Client: Which surface of the target does this nanobody cover? The target is aspartate 1-decarboxylase from Planctomycetota.

Target sequence: MHLRLLKSKLHKATVTETVLDYHGSVTIDEDLMEAVGLLASEVVTIANLSTGQRAETYVIRGQRGSGIIGLNGAVARLAEPGDRIIVFSYAFLTPDEVASHQPRVAILDEHNAVVERWEEPSVS

Starting nanobody: QVQLQESGGGLVQAGGSLRLSCAASGNTFSIRLMGWYRQAPGKEREFVAGIAKDWINYADSVKGRFTISRDNAKNTVYLQMNSLKPEDTAVYYCAAWDIAEAEDYWGQGTQVTVSS

The predicted pose of the binder on its target:
């Protein structure tokens, strides 16, 4: 049996650009990827805080320290630059792995600087 | 291939101003982000300012003093540095990020020295 648990989350990320005519992806500042453990090509869910709409895409690396969060391809229609979104991914874990699992969460300000980090225990 | 050429560095007194320029040449079609980084002796290279189509960002240490801008017709990015402090002394590097290659390009760097 495998359970689907939160692995990584960027909370309240600000969309910095949208590029409709490109391959579907999300560009994420490499420092932000490292802060929450996102990998290049990892599939993530994008949720728009203003509309509640969601889409899946994969991560590409953005320039380190820049604060870039870019929506590319069809997912670019999900948001406008300046919108606040959530970027998150899940891990598939066996029950034995759940006890040691610690999802990584970062809360961002309007410039995509990390203002809070925390790890939510999956079990008590 | 993208080539970046910085200019505008030099020696300036504290409180003074400098304007850095970075001209991009070559195959710039896929460049989505350009910016400035700096490296002081014995320190890691740090982000200073970046500019994309609809996004401008600054490091906290330079907010309100530095302004990044661009001239898309010339593929040139500028960094206006006002109210300079001795702590701003560093080699300043222009950088460009290419979405197609997921790679960074770097200029050779230009020295900025702020005397007290």
């Amino acid at each position: 049996m495998h359970l689907r648990l939160l692995k990584s989350k960027l909370h309240k990320a600000t969309v910095t650009e949208t590029v409709l005519d490109y391959h579907g992806s999300v560009t994420i500042d490499e420092d932000l990827m490292e802060a929450v453990g996102l990998l290049a090509s990892e599939v993530v869910t994008i949720a728009n805080l203003s509309t509640g709409q969601r889409a899946e895409t994969y991560v590409i690396r953005g320039q380190r320290g820049s604060g870039i969060i870019g929506l590319n391809g069809a997912v670019a229609r999900l948001a406008e630059p300046g919108d606040r979104i959530i970027v998150f991914s899940y891990a598939f874990l066996t029950p034995d792995e759940v006890a040691s699992h610690q999802p990584r969460v970062a809360i961002l300000d309007e410039h995509n600087a990390v203002v809070e980090r925390w790890e939510e225990p999956s079990v008590s | 291939q993208v080539q970046l050429q910085e200019s505008g560095g030099g020696l300036v007194q504290a409180g003074g101003s400098l304007r850095l320029s970075c001209a991009a040449s070559g195959n710039t079609f896929s460049i989505r982000l350009m910016g400035w980084y700096r490296q002081a002796p014995g320190k890691e290279r740090e982000f200073v300012a970046g500019i994309a189509k609809d996004w401008i960002n600054y490091a906290d240490s330079v907010k309100g003093r530095f302004t990044i801008s661009r001239d898309n017709a010339k593929n040139t990015v500028y960094l206006q540095m006002n109210s300079l402090k001795p702590e701003d002394t560093a080699v300043y590097y222009c950088a460009a990020w290419d979405i197609a290659e997921a790679e960074d390009y770097w200029g050779q760097g230009t020295q900025v020295t702020v005397s007290s």

Consultant: It covers a patch of strands and loops centered on target residues Ile60 to Ile68. The binder's CDR3 lays Trp97 across Thr27 and Ile60 to Gln63, while its Ile99 reaches Tyr22. From CDR2, Asp54 meets the target's Pro81, Trp55 meets Thr16 and His111, and Asn57 meets Ser66. Leu33 of CDR1 and framework residues Tyr37 and Phe47 line the target loop from Gln63 to Ile68. Numbering is sequential along each chain, with no antibody scheme. All structures and binding effects here are computed, and none has been checked by experiment.

Client: Can you tell me whether Asp54Gly improves or worsens binding to the target?

Consultant: It is predicted to worsen it greatly. Asp54 rests against the target's Pro81, and with glycine there the nanobody has no reliable placement. Losing that contact may be the cause, or glycine may make CDR2 too flexible. The starting design remains the current lead.

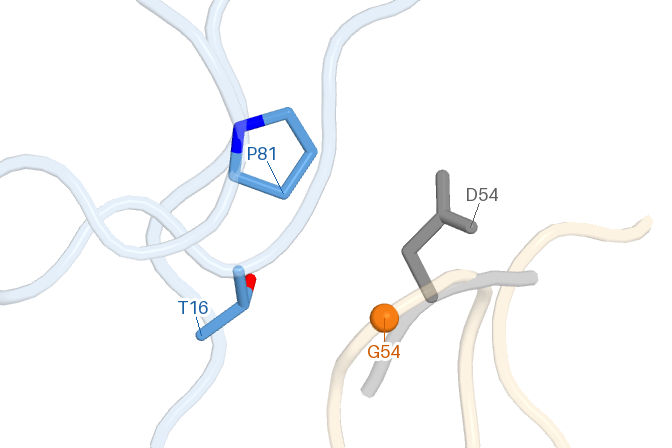
Asp54Gly, with the old side chain in gray, the new residue in orange, and target residues Thr16 and Pro81 in blue. Only one of the repeated predictions is pictured each time, with dashes for its possible hydrogen bonds; a bond that most other predictions lack is treated as absent in the text.

Client: Hypothetically, would Trp55His make this binder worse or better?

Consultant: Far worse, by prediction. The large indole of Trp55 lies against the target's Thr16 and His111, whereas the histidine variant finds no convincing fit. Histidine is aromatic too, but probably too small and polar to cover the same surface. Tryptophan stays.

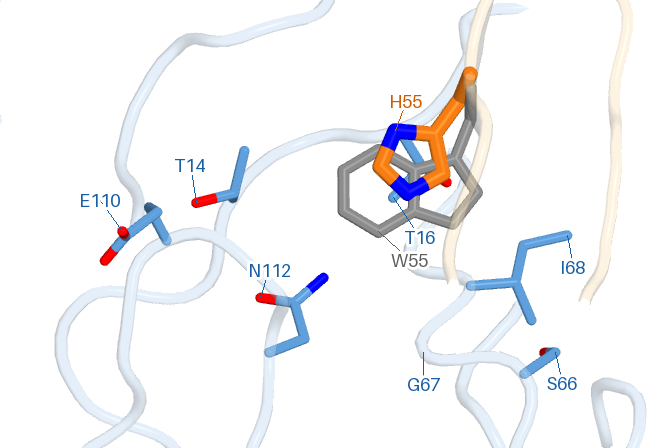
Trp55His laid onto the earlier design's pose, near target residues Thr16, Ser66, Gly67 and Asn112.

Client: Would you classify Ile99Leu as affinity-enhancing, affinity-reducing or neutral?

Consultant: Affinity-enhancing in the model. Both residues touch the target's Tyr22 and hydrogen-bond to it through their own backbone, but leucine trades a contact with Ile60 for contacts with Val19 and Asn72. It branches one carbon farther from the backbone, which seems to suit this spot. The binder's Trp55 also picks up target Gly67, and its Trp97 picks up Ile68. This becomes the current lead.

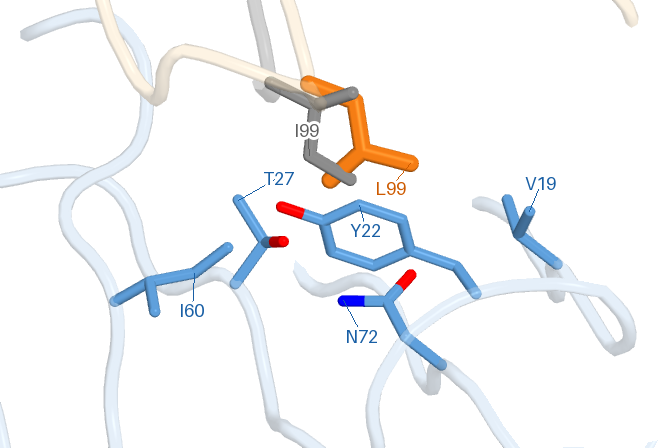
Ile99Leu among target residues Val19, Tyr22, Ile60 and Asn72.

Client: Does Trp55Met improve or worsen binding?

Consultant: It sharply worsens predicted binding. In the current lead, Trp55 touches the target's Thr16, Gly67 and His111 and hydrogen-bonds to the backbone of Ser66. With methionine, no dependable complex emerges. A flexible hydrophobic chain apparently cannot replace a broad, flat ring, so the swap is dropped.

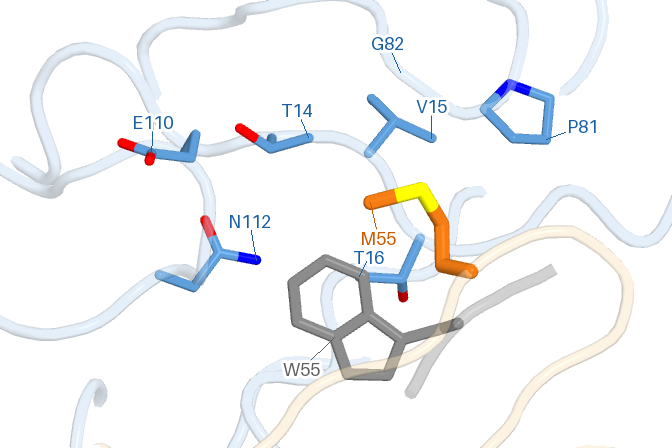
Trp55Met with target residues Thr14, Thr16, Pro81 and Asn112.

Client: Would Ala95Ser make the binder worse or better?

Consultant: Better, as modelled. Ala95, at the base of CDR3, only grazes the target's Gln63. Serine adds a hydroxyl that hydrogen-bonds to it, plausibly satisfying a polar group with very little added bulk. Ser95 joins Leu99 in the current lead.

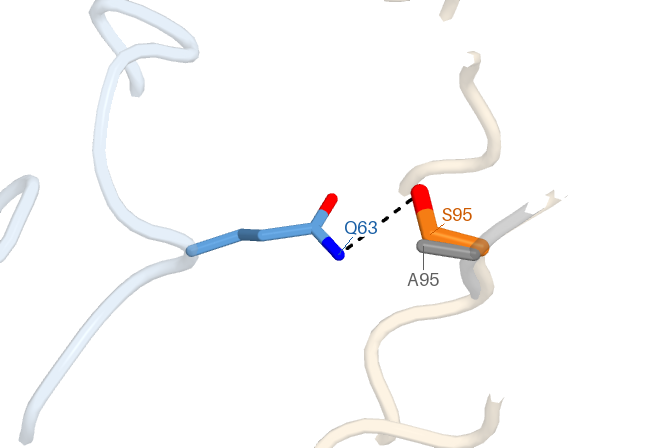
Ala95Ser beside target residue Gln63.

Client: How would you classify Asp54Tyr + Trp97Tyr?

Consultant: As affinity-enhancing, according to the prediction. Tyr54 rests on the target's Pro81, as the aspartate does. Tyr97 keeps tryptophan's contacts with target Thr27, Arg61, Gly62, Gln63 and Ile68, along with the hydrogen bond to the Arg61 backbone. Aromatic rings often sit well on proline, but the partners are unchanged and the swaps come together, so neither can take the credit alone. Both enter the current lead.

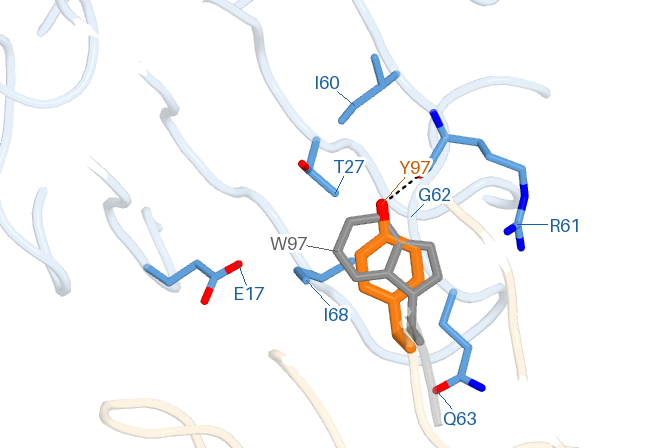
Trp97Tyr among target residues Thr27, Arg61, Gly62, Gln63 and Ile68.

Client: Can you tell me whether Tyr97Arg improves or worsens binding?

Consultant: It is expected to worsen it greatly. Arginine keeps the bond to the target's Arg61 backbone, but of the ring's packing partners only Gln63 remains. Other contacts shift too, with the binder's Tyr37 losing its packing on Gln63 and its Leu99 losing Asn72. This suggests that the hydrogen bond cannot make up for the missing ring. Tyr97 stays.

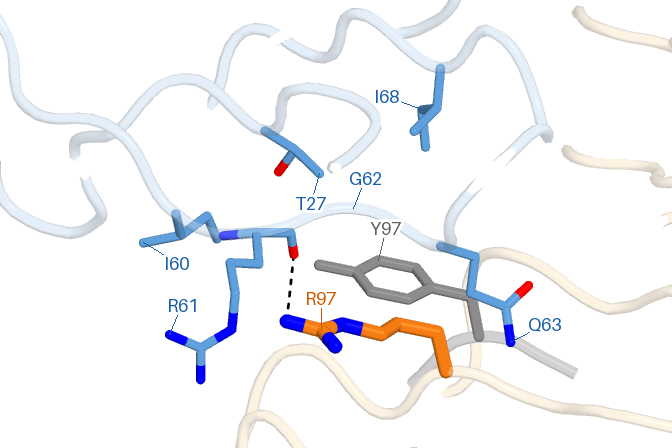
Tyr97Arg with target residues Thr27, Arg61, Gln63 and Ile68.

Client: Hypothetically, would Arg32Thr in CDR1 make binding worse or better?

Consultant: Neither, with predicted binding about the same. Arg32 lies against the target's Glu17 and forms a salt bridge with it, while threonine makes no lasting contact. The binder's Tyr97 also loses touch with Ile68. The salt bridge may add little because water competes for both charges. The current lead keeps arginine.

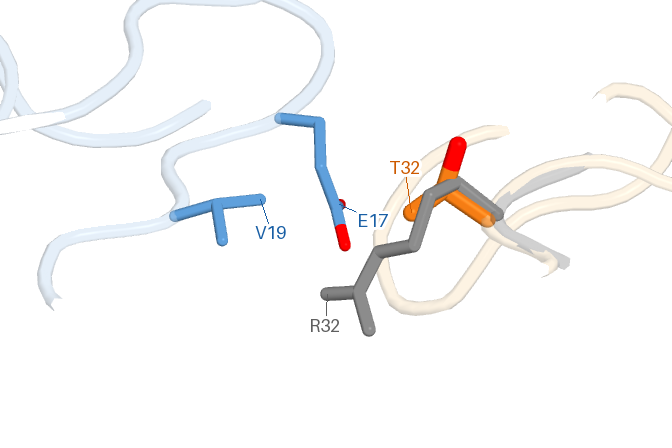
Arg32Thr near target residues Glu17 and Val19.

Client: Is Ser95Gly affinity-enhancing, affinity-reducing or neutral?

Consultant: Affinity-reducing in the model. The hydrogen bond to the target's Gln63 gives way to a faint touch, much as with alanine, which supports a useful role for the hydroxyl. The binder's Leu33 gains contacts and its Arg32 loses the salt bridge, though the previous trial suggests that loss matters little. Serine stays.

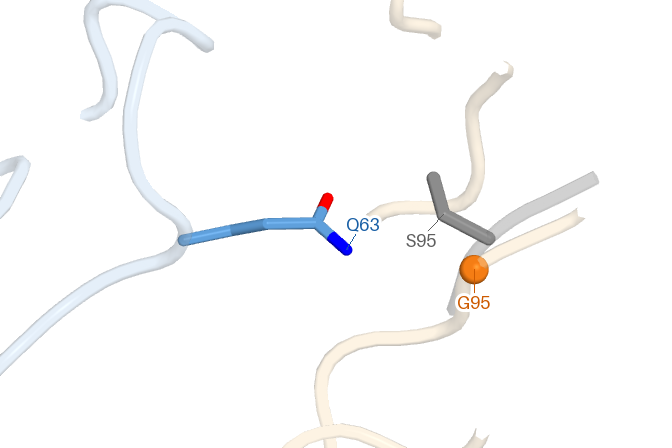
Ser95Gly beside target residue Gln63.

Client: Does Tyr97Phe improve or worsen binding?

Consultant: Neither; the prediction looks neutral. Phenylalanine lacks the hydroxyl and loses the bond to the target's Arg61 backbone, yet its ring keeps the same packing partners. Since arginine keeps the bond and fares much worse, I infer that ring packing matters more here. The current lead retains tyrosine.

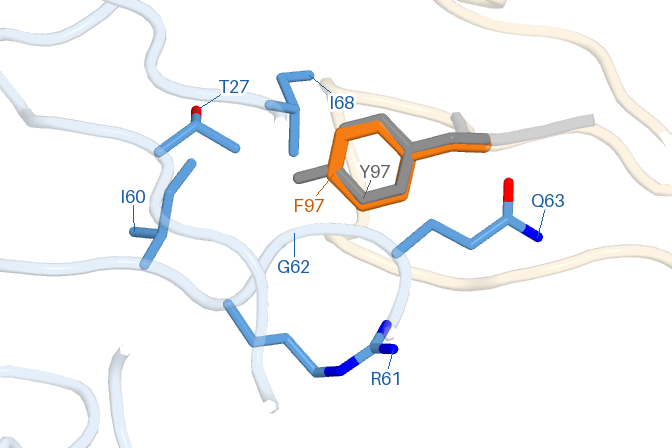
Tyr97Phe among target residues Thr27, Arg61, Gly62, Gln63 and Ile68.

Client: And would Tyr97Asp make it worse or better?

Consultant: Far worse, as computed. Tyrosine spans the target from Thr27 to Gln63 and Ile68, while the aspartate variant cannot be placed with confidence. A short, charged side chain probably covers too little of that patch and is costly to strip of water. It is not kept.

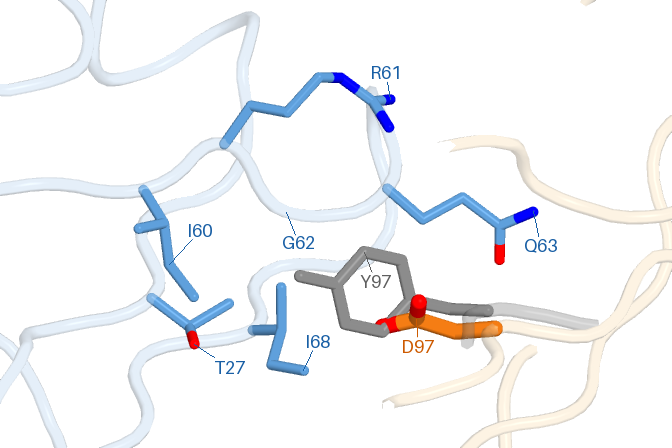
Tyr97Asp laid onto the earlier design's pose, with target residues Thr27, Arg61, Gln63 and Ile68.

Client: How would you classify Ser95Tyr?

Consultant: As strongly affinity-reducing, by prediction. Serine hydrogen-bonds to the target's Gln63, but tyrosine leaves no trustworthy arrangement to inspect. Its hydroxyl sits at the far end of a bulky ring, which likely crowds a space that accommodates serine, alanine or glycine. The current lead is unchanged.

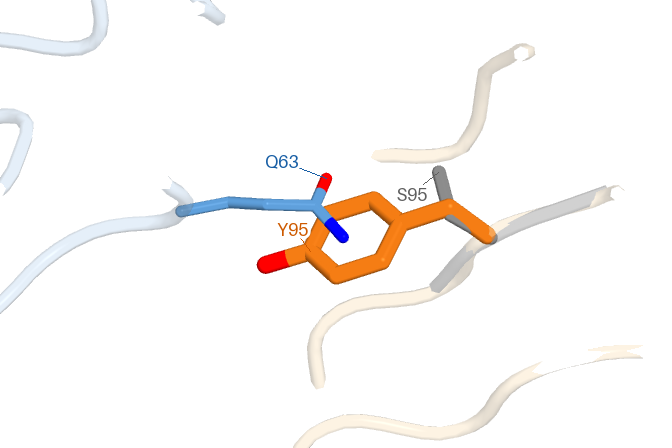
Ser95Tyr laid onto the earlier design's pose, beside target residue Gln63.

Client: Does Tyr54Asp + Leu99Ile improve or worsen binding?

Consultant: It worsens modelled binding by a wide margin. Both swaps restore starting residues. Asp54 only brushes the target's Pro81, where tyrosine packs against it. Ile99 keeps its hold on target Tyr22 but exchanges Val19 and Asn72 for Ile60. Poorer packing at either site could be responsible, and this trial cannot separate them. Neither swap is carried forward.

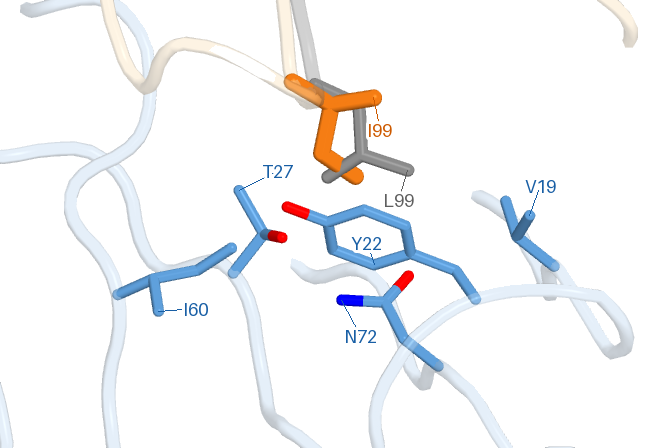
Leu99Ile from the paired swap, with target residues Val19, Tyr22, Ile60 and Asn72.

Client: Would Leu99Ile alone be worse or better?

Consultant: Far worse in the prediction. Here isoleucine touches the target's Glu17, Val19 and Ile68, losing Asn72 and Tyr22, hydrogen bond included. The binder's Tyr97 also stops packing against Arg61. Isoleucine's contacts vary between designs, but it trails leucine each time, which points to side-chain shape. This swap could therefore account for the pair's result without any effect from position 54. Leucine stays.

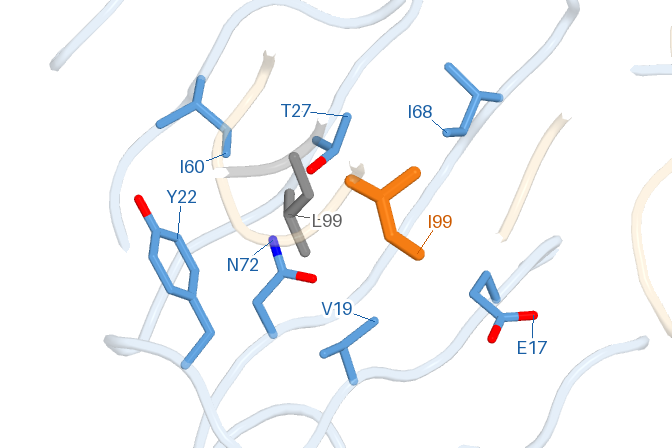
Leu99Ile alone, with target residues Glu17, Val19, Tyr22, Ile68 and Asn72.

Client: Is Asn57Ile affinity-enhancing, affinity-reducing or neutral?

Consultant: It is predicted to be strongly affinity-reducing. Asn57 in CDR2 hydrogen-bonds to the backbone of the target's Ser66, and the isoleucine variant settles into no clear binding position. Its branched, nonpolar side chain cannot form hydrogen bonds and may leave that backbone without a partner. Asparagine stays.

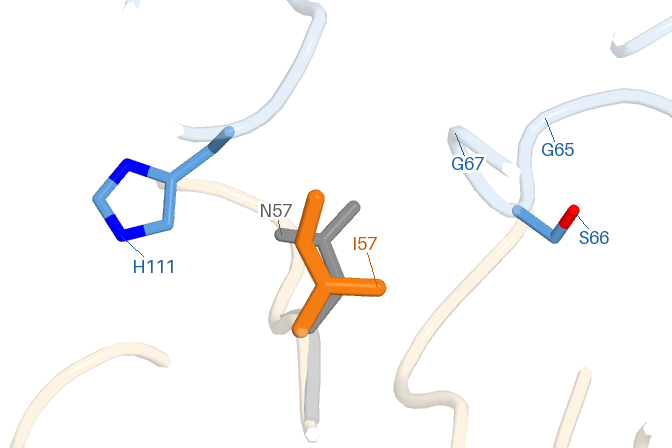
Asn57Ile laid onto the earlier design's pose, near target residues Gly65, Ser66, Gly67 and His111.

Client: Can you tell me whether Glu103Asp improves or worsens binding?

Consultant: Neither; it looks neutral in the model. Glu103 in CDR3 hardly reaches the target's Arg61, and the shorter aspartate has no consistent contact. The binder's Trp55 gains target Asn112 without evident benefit. With the charge preserved and so little contact to lose, this position seems peripheral. The current lead keeps glutamate.

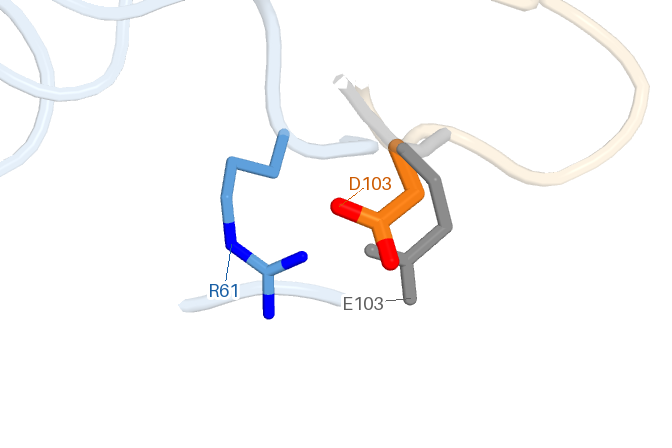
Glu103Asp near target residue Arg61.

Client: Hypothetically, would Leu33Ile make the binder worse or better?

Consultant: Much worse, as modelled. Leu33 touches the target's Ile68, and isoleucine keeps that contact while adding Gln63. Meanwhile the binder's Tyr97 loses Ile68 and its Asp104 loses Gln63. Branching nearer the backbone may disturb those neighbors, but the contacts do not fully explain so large a drop. Leucine stays.

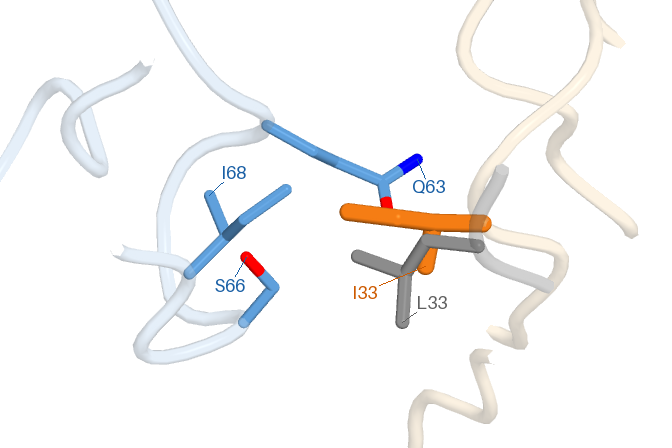
Leu33Ile with target residues Gln63, Ser66 and Ile68.

Client: How would you classify Trp55His on the current lead?

Consultant: As strongly affinity-reducing by prediction, just as on the starting design. Tryptophan covers the target's Thr16, Gly67 and His111 and bonds to the Ser66 backbone, whereas histidine again yields no credible complex. The gains elsewhere apparently cannot compensate for the smaller ring, so Trp55 stays.

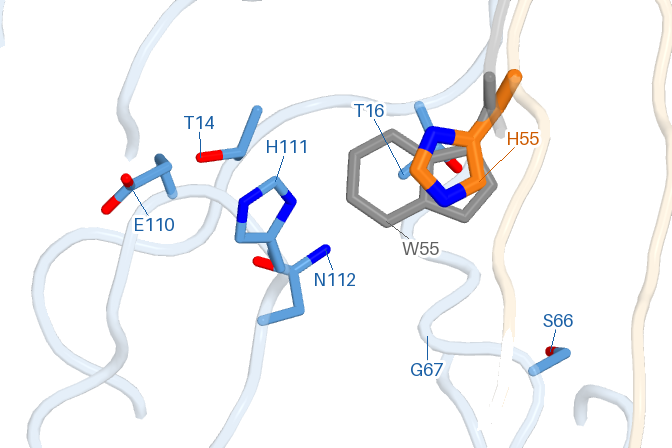
Trp55His laid onto the earlier design's pose, near target residues Thr16, Ser66, Gly67 and His111.

Client: Which design comes out best overall?

Consultant: The one carrying Asp54Tyr + Ala95Ser + Trp97Tyr + Ile99Leu. It is predicted to bind far better than the start, and its interface is modelled with confidence.

Final nanobody: QVQLQESGGGLVQAGGSLRLSCAASGNTFSIRLMGWYRQAPGKEREFVAGIAKYWINYADSVKGRFTISRDNAKNTVYLQMNSLKPEDTAVYYCSAYDLAEAEDYWGQGTQVTVSS

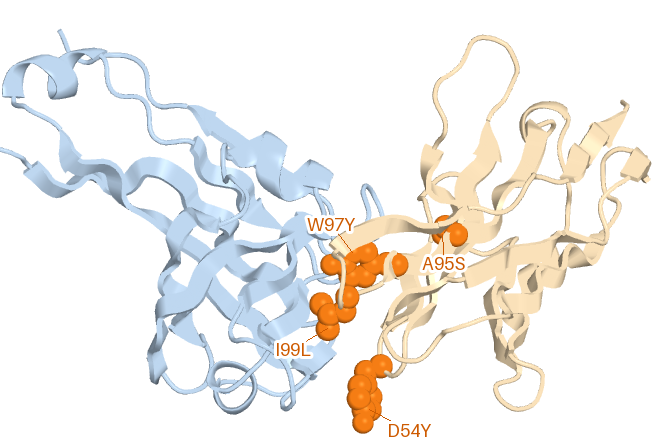
The whole final complex, with the target in pale blue, the binder in pale orange, and side chains that differ from the start as orange spheres.

Client: So what does this target want from a binder?

Consultant: In CDR3, the predictions favor an aromatic ring at 97, tyrosine or phenylalanine, lying over the target's Thr27, Arg61 to Gln63, and Ile68. They favor leucine at 99 against Val19, Tyr22 and Asn72, and a small hydrogen-bonding serine at 95 facing Gln63.

In CDR2, they favor tryptophan at 55 to cover the target's Thr16, Gly67 and His111, and asparagine at 57 for the Ser66 backbone. Position 54 seems to need a side chain against Pro81, and tyrosine serves, though its own contribution is unresolved. In CDR1, leucine is preferred at 33, beside target Ile68.

The binder's Tyr37 and Phe47 line the target's Gln63 to Ser66, while its Ala102 backbone and Asp104 engage Arg61, but no swap tests these. Binder positions 32 and 103 tolerate the replacements tried.

The predictions argue against glycine at 54 or 95, a bulky ring at 95, histidine or methionine at 55, charged residues at 97, and isoleucine at 33, 57 or 99. Above all they favor closely matched shape, since even exchanging leucine for its isomer can carry a large predicted cost.